Swapping side chains on a nanobody against a carbon monoxide dehydrogenase subunit

The target is a CoxS/CutS-like protein, the small subunit of an aerobic-type carbon monoxide dehydrogenase. Its sequence is: MKKLVEIKVNGETHEILIEPWWSLARALREQLGLTGTKISCETGDCGACTVLIDGKAVKSCLFPAMKARGREIMTIEGISSNKKGELHPLQQAFVEHFAVQCGYCTPGMIMTAKALLDENPKPTEEQVKEYLCGNLCRCTGYTKIIEAVLAAADKM

The site spans helices and loops. It includes the target's hydrophobic L87, V95, F98 and V100, along with polar and charged residues such as E77, Q91, E96, Q101 and K144.

The binder is a 123-residue nanobody with binding loops CDR1, CDR2 and CDR3. It starts as: QVQLVESGGGLVQAGGSLRLSCTASGRTDSILLIAWFRQAPGKERDRVSAIDWSKGTTWYHDSVKGRFTISRDNAKNTVYLQMNSLKPEDTAVYYCAAAGLHYHDYYLAYGYWGQGTQVTVSS

Residues are numbered sequentially along each chain, without an antibody numbering scheme. Each variant is made from the working design, the best so far, and compared with it. All structures and outcomes here are computed rather than measured, so real binding may differ.

Q: In the binder's CDR3, Y110 lies against target V100, Q101 and C102 and hydrogen-bonds to the V100 backbone. What does Y110->D do?

A: Predicted binding is weaker, and the swap is dropped. The variant has no reliable pose. Aspartate probably covers this uncharged surface poorly, and its charge is costly to pull out of water.

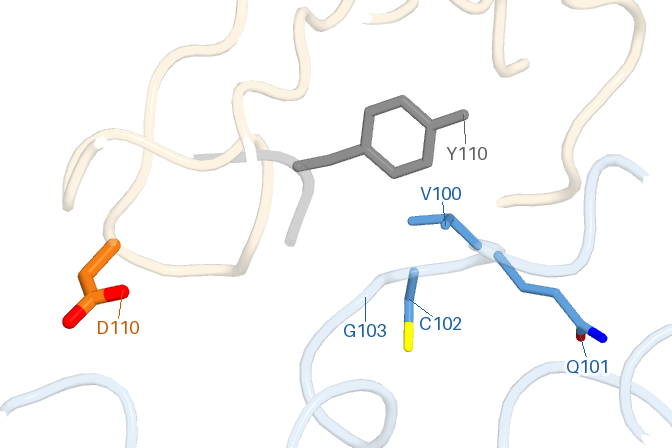
Y110->D near target V100, Q101 and C102, with the old side chain gray, the new one orange and target residues blue. Dashes in these pictures mark polar contacts in a single prediction; some don't hold up in repeat predictions, and the text doesn't count them.

Q: W59 in CDR2 rests on target F98 and K144. How does W59->Y fare?

A: It is predicted to impair binding severely, leaving the binder's placement uncertain. Tyrosine is smaller and more polar than tryptophan, but the contacts do not explain so large a loss.

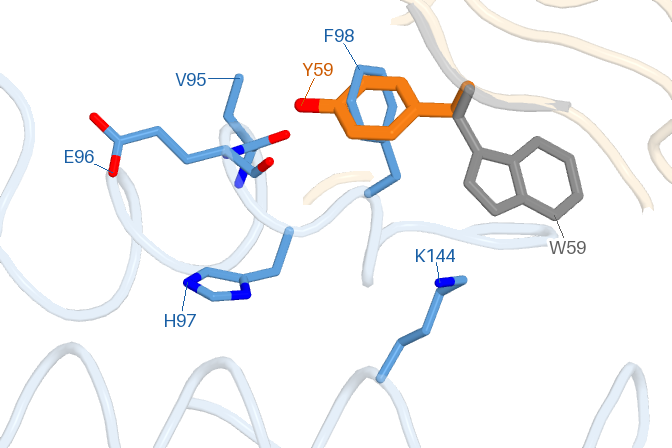
W59->Y laid onto the earlier pose, beside target F98 and K144.

Q: L32 in CDR1 grazes target L87, and K55 in CDR2 forms a salt bridge with target E96. What happens with L32->I and K55->Y?

A: This is expected to be a much weaker binder, and no dependable pose emerges. Tyrosine has no positive charge to pair with E96, a plausible cause, though isoleucine's different branching could also matter.

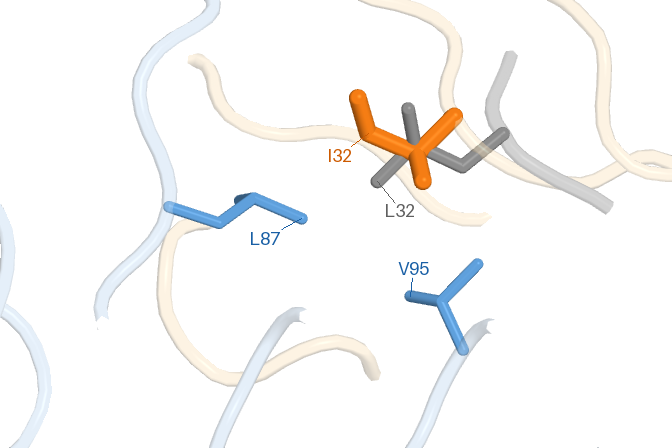
L32->I beside target L87 and V95.

Q: A50 in CDR2 sits against target F98, while L101 in CDR3 meets target G85 and L87. What about A50->R with L101->E?

A: The pair is predicted to be very harmful, with no clear docking position. Both swaps put a charge where a nonpolar side chain meets a largely nonpolar partner, and arginine needs far more room than alanine. Either could be responsible.

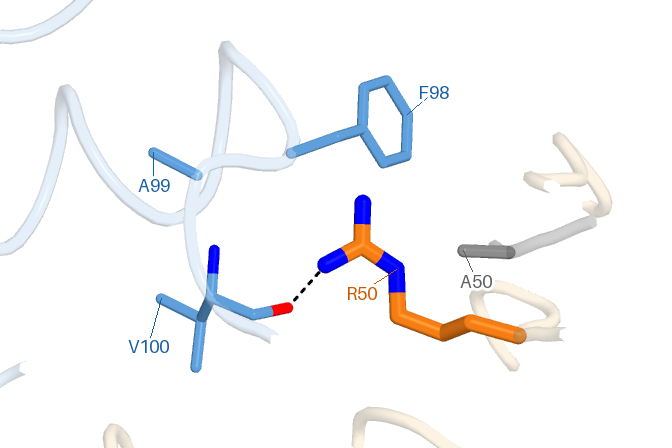
A50->R beside target F98, A99 and V100.

Q: Take the same contacts, binder A50 on target F98 and binder L101 on target G85 and L87. What do A50->F and L101->H do?

A: They make a far poorer predicted binder, again without a settled pose. Phenylalanine is hydrophobic but may crowd F98, while histidine may be too polar for L87. The two effects cannot be separated.

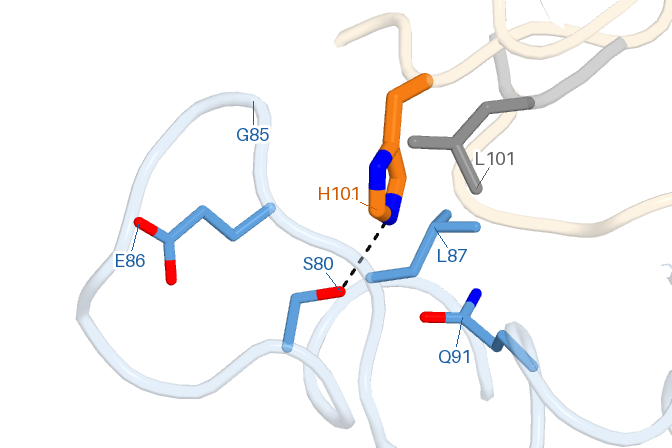
L101->H among target G85, E86, L87 and Q91.

Q: In CDR2, D52 lightly brushes target V95 and F98, and W59 leans on target F98 and K144. What follows from D52->Y plus W59->M?

A: Predicted binding is much weaker, and the arrangement of the complex is uncertain. A new ring at one position and a flexible chain at the other may disturb the fit around F98.

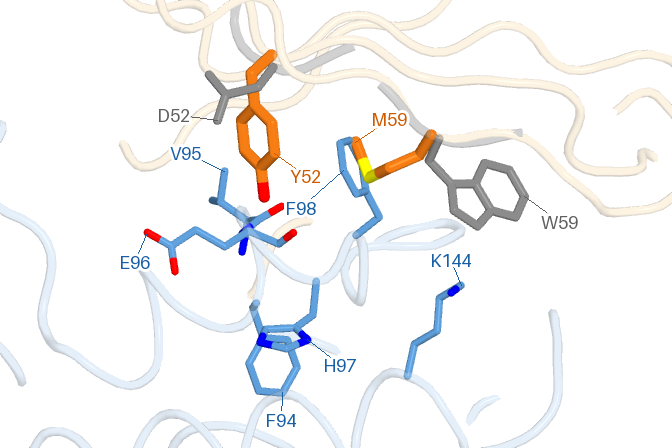
D52->Y and W59->M laid onto the earlier pose, near target V95, F98 and K144.

Q: L108 in CDR3 nestles against target Q91, V95 and V100. What is the effect of L108->Y?

A: The swap is predicted to be very harmful, and the binder cannot be placed with confidence. Tyrosine's long, rigid ring and polar tip may not fit the space that leucine occupies.

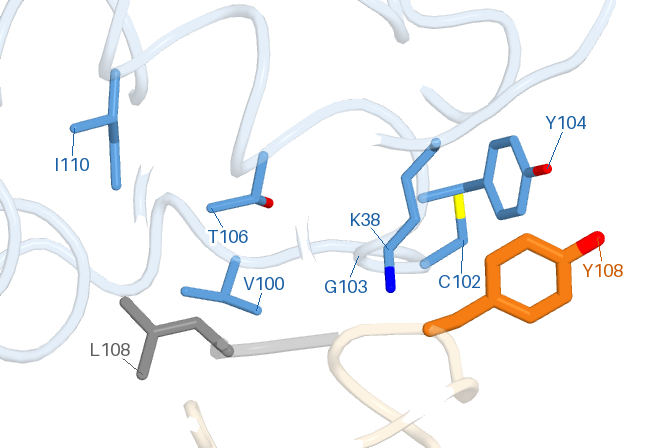
L108->Y laid onto the earlier pose, with target K38, V100, T106 and I110.

Q: And if that same leucine, against target Q91, V95 and V100, undergoes L108->S?

A: This too is expected to be a much weaker binder, with no trustworthy pose. Small, polar serine probably leaves the valines uncovered. Together with the tyrosine result, this suggests that both size and hydrophobicity matter here.

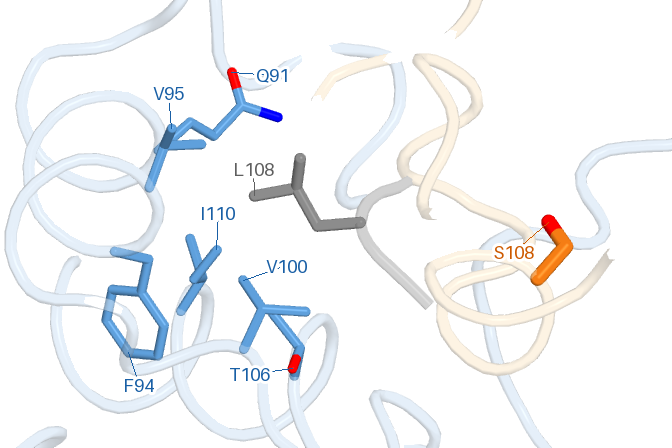
L108->S laid onto the earlier pose, with target Q91, V95 and V100.

Q: Y106 in CDR3 contacts target T35 and K38, while binder L108 contacts target Q91, V95 and V100. How do Y106->W and L108->T fare together?

A: They are predicted to impair binding greatly, and the pose is unresolved. Threonine is shorter and more polar than leucine, so it may share serine's problem, although the bulkier tryptophan could contribute.

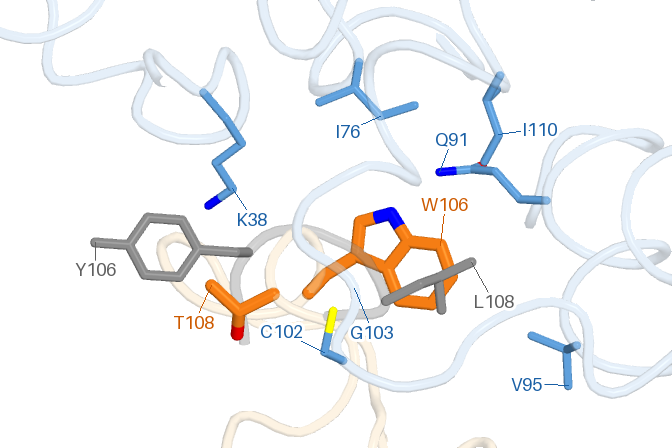
Y106->W and L108->T with target K38, I76, Q91 and V95.

Q: D52 in CDR2 just reaches target V95 and F98, and D105 in CDR3 has no consistent target contact. What do D52->N and D105->G do?

A: Predicted binding is stronger, and both swaps enter the working design. N52 keeps the same faint contacts and G105 makes no steady ones, so contacts do not explain the gain. Shedding negative charge near a site bearing E77 and E96 may help, as may glycine's backbone freedom, but neither swap is tested alone.

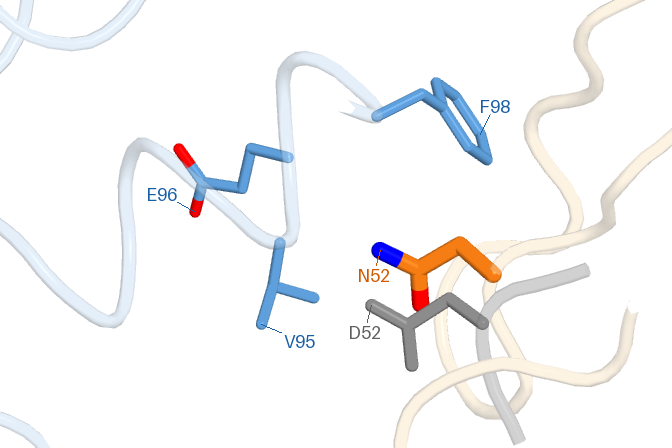
D52->N beside target V95, E96 and F98.

Q: In CDR3, Y103 skims target G33 and T35, while G105 has no regular partner. What comes of Y103->D with G105->R?

A: The pair is predicted to be harmless but brings no gain, so it is not kept. D103 makes no steady contact and R105 only grazes target E77. Both charges can probably stay in water, where they cost little.

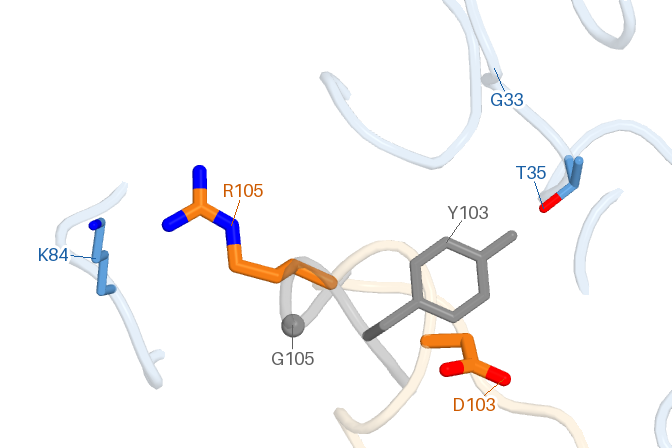
Y103->D and G105->R with target G33, T35 and K84.

Q: The binder's A99, in CDR3, makes no lasting contact with the target. What does A99->L do?

A: It is predicted to improve binding and joins the working design. L99 now presses against target V100, while binder L33 and L108 lose their contacts with that valine. The longer hydrophobic side chain likely fills space that alanine cannot reach, covering V100 better than those neighbours do.

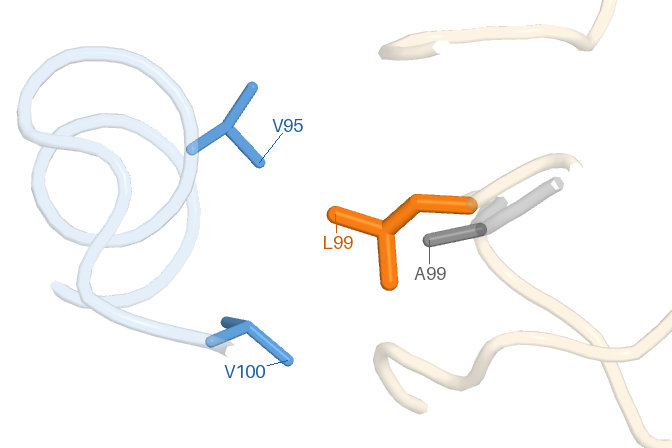
A99->L beside target V95 and V100.

Q: Binder L101 lies on target G85 and L87, and in the current working design G105 shares a backbone-to-backbone hydrogen bond with G85. What about L101->F and G105->S?

A: Predicted binding is about the same, and the working design stands. F101 contacts G85 and L87 and adds target E86, while S105 loses the hydrogen bond and brushes target E77. A larger hydrophobic group seems acceptable on this loop, though a gain and a loss could be cancelling.

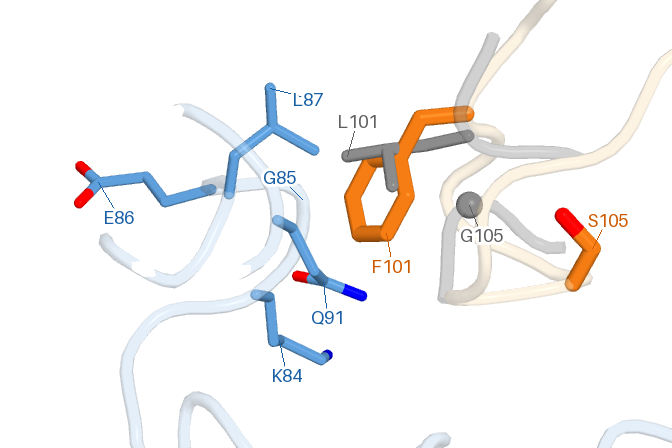
L101->F and G105->S near target G85, E86 and L87.

Q: Binder K55 pairs with the charge of target E96, and binder L99 covers target V100. What happens with K55->R and L99->S?

A: The result is a far poorer predicted binder. R55 preserves the salt bridge, but S99 no longer holds V100, which makes the lost leucine the likelier cause. New contacts from binder L108, A109 and Y110 to target T106, G103 and C102, respectively, do not compensate.

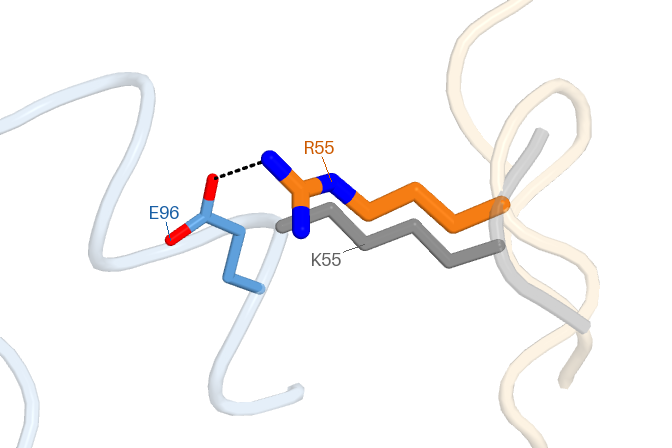
K55->R beside target E96.

Q: K55 bridges to target E96, and H104 in CDR3 makes glancing contact with target K84. What if K55->R comes with H104->E?

A: This pair is predicted to be harmless, with no advantage to carry forward. R55 keeps the salt bridge, and E104 still only grazes K84 despite their opposite charges. Arginine's acceptance here strengthens the inference that L99->S causes the previous variant's loss.

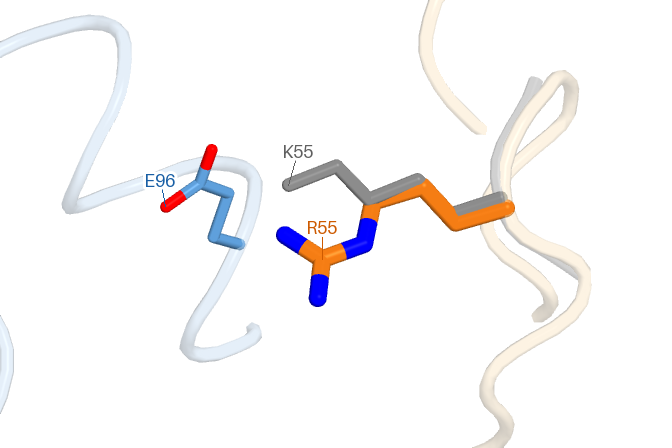
The K55->R swap with target E96.

Q: T58 in CDR2 has a slight contact with target F98, as Y103 in CDR3 does with target T35. How do T58->S and Y103->W fare?

A: Predicted binding is essentially unchanged, and neither swap is kept. S58 still brushes F98, and W103 has no steady partner. Both positions appear too peripheral for these changes in size to matter.

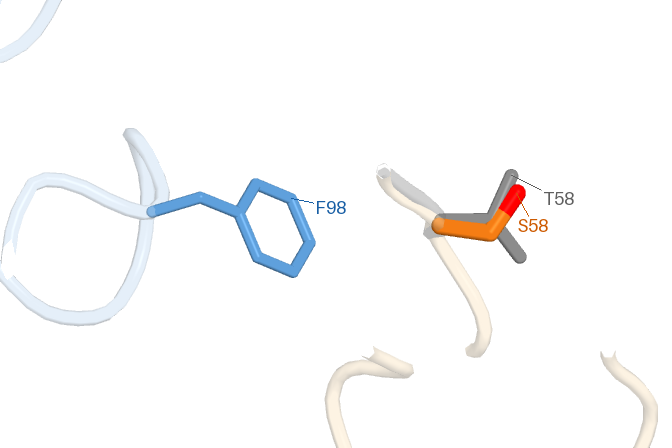
T58->S beside target F98.

Q: Binder Y106 now lies against target E77, N82 and K84, with a backbone hydrogen bond to target Q91. Binder L108 contacts target Q91 and V95. What do Y106->E and L108->N do?

A: They are predicted to be very harmful. The binder shifts: E106 loses steady contact, N108 only skims target G103, and binder Y107 loses its hydrogen bond to target T35 and its packing against T35 and G36. Polar asparagine probably suits V95 poorly, and glutamate may be repelled by E77. Either could unseat this stretch of CDR3.

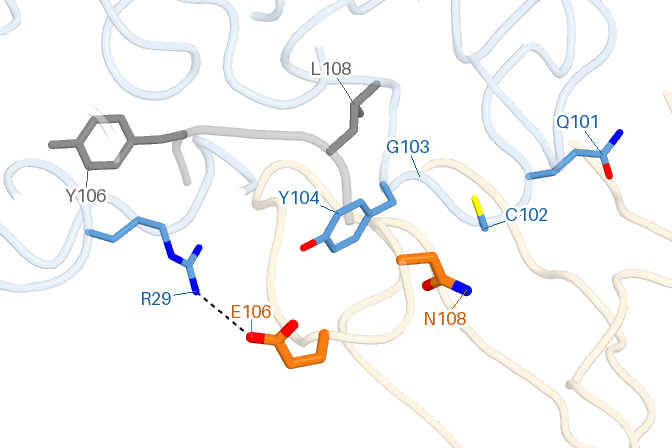
Y106->E and L108->N, with the old binder laid onto the new pose, near target Q101, C102 and G103.

Q: Binder W59 rests on target F98. Binder Y110 contacts target V100 and Q101 and hydrogen-bonds to the V100 backbone. What follows from W59->E with Y110->L?

A: Predicted binding stays about level, so the working design is unchanged. E59 lies against F98 and target K144, forming a salt bridge with the lysine. L110 gives up tyrosine's contacts and meets target C102. The new charge pair may offset the lost hydrogen bond, and it is something neither tyrosine nor methionine at position 59 can offer.

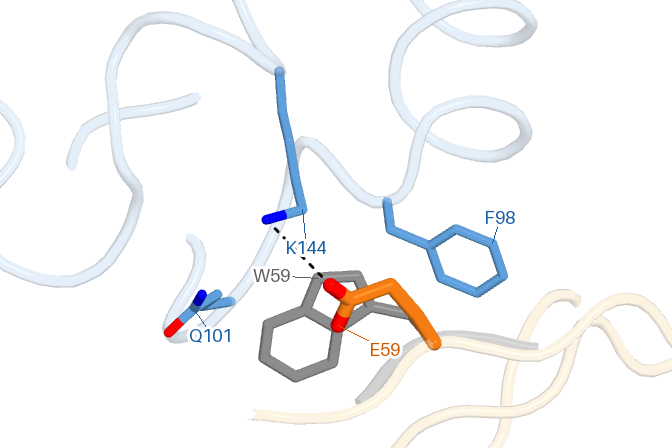
W59->E with target F98, Q101 and K144.

The best design overall carries D52->N, A99->L and D105->G. It is a far better predicted binder than the start, with a confidently modelled interface. Its sequence is: QVQLVESGGGLVQAGGSLRLSCTASGRTDSILLIAWFRQAPGKERDRVSAINWSKGTTWYHDSVKGRFTISRDNAKNTVYLQMNSLKPEDTAVYYCAALGLHYHGYYLAYGYWGQGTQVTVSS

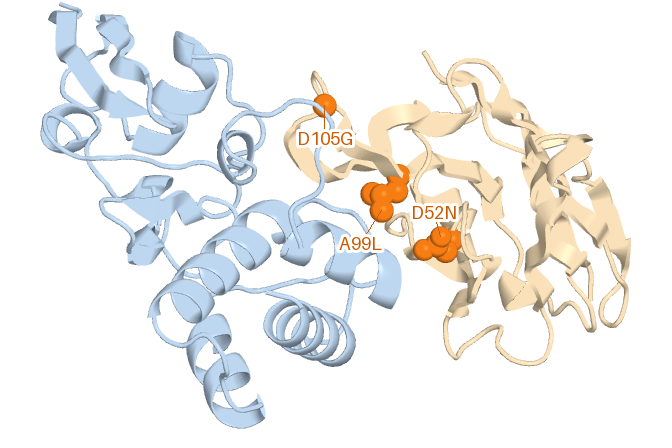
The whole final complex, with the target pale blue, the binder pale orange and side chains that differ from the start as orange spheres.

The predictions favor a binder that covers the target's hydrophobic residues with closely fitting nonpolar side chains. Binder L99 covers target V100, L108 meets target Q91 and V95, and L32 and L101 meet target L87. Binder L33, A50, T57 and W59 surround target F98. The clearest evidence is for leucine at positions 99 and 108, where single swaps isolate the effect.

Polar contacts frame this patch. The predictions favor a positive side chain, lysine or arginine, at binder position 55 opposite target E96. Framework R47 and CDR3 Y110 hydrogen-bond to the target backbone around V100, while binder Y106 and Y107 lie against target E77 and bond to target Q91 and T35, respectively. Asparagine at 52 and glycine at 105 are favored as a pair over the aspartates. Binder positions 58, 103 and 104 appear tolerant, and glutamate at 59 is accepted alongside leucine at 110.

The changes to avoid are tyrosine or small polar residues at binder position 108, serine at 99, tyrosine at 59 and aspartate at 110. Bulk at 50, polar residues at 101, loss of the charge at 55, tyrosine at 52 with methionine at 59, and replacement of Y106 also accompany much weaker predicted binding, though that evidence comes only from paired swaps.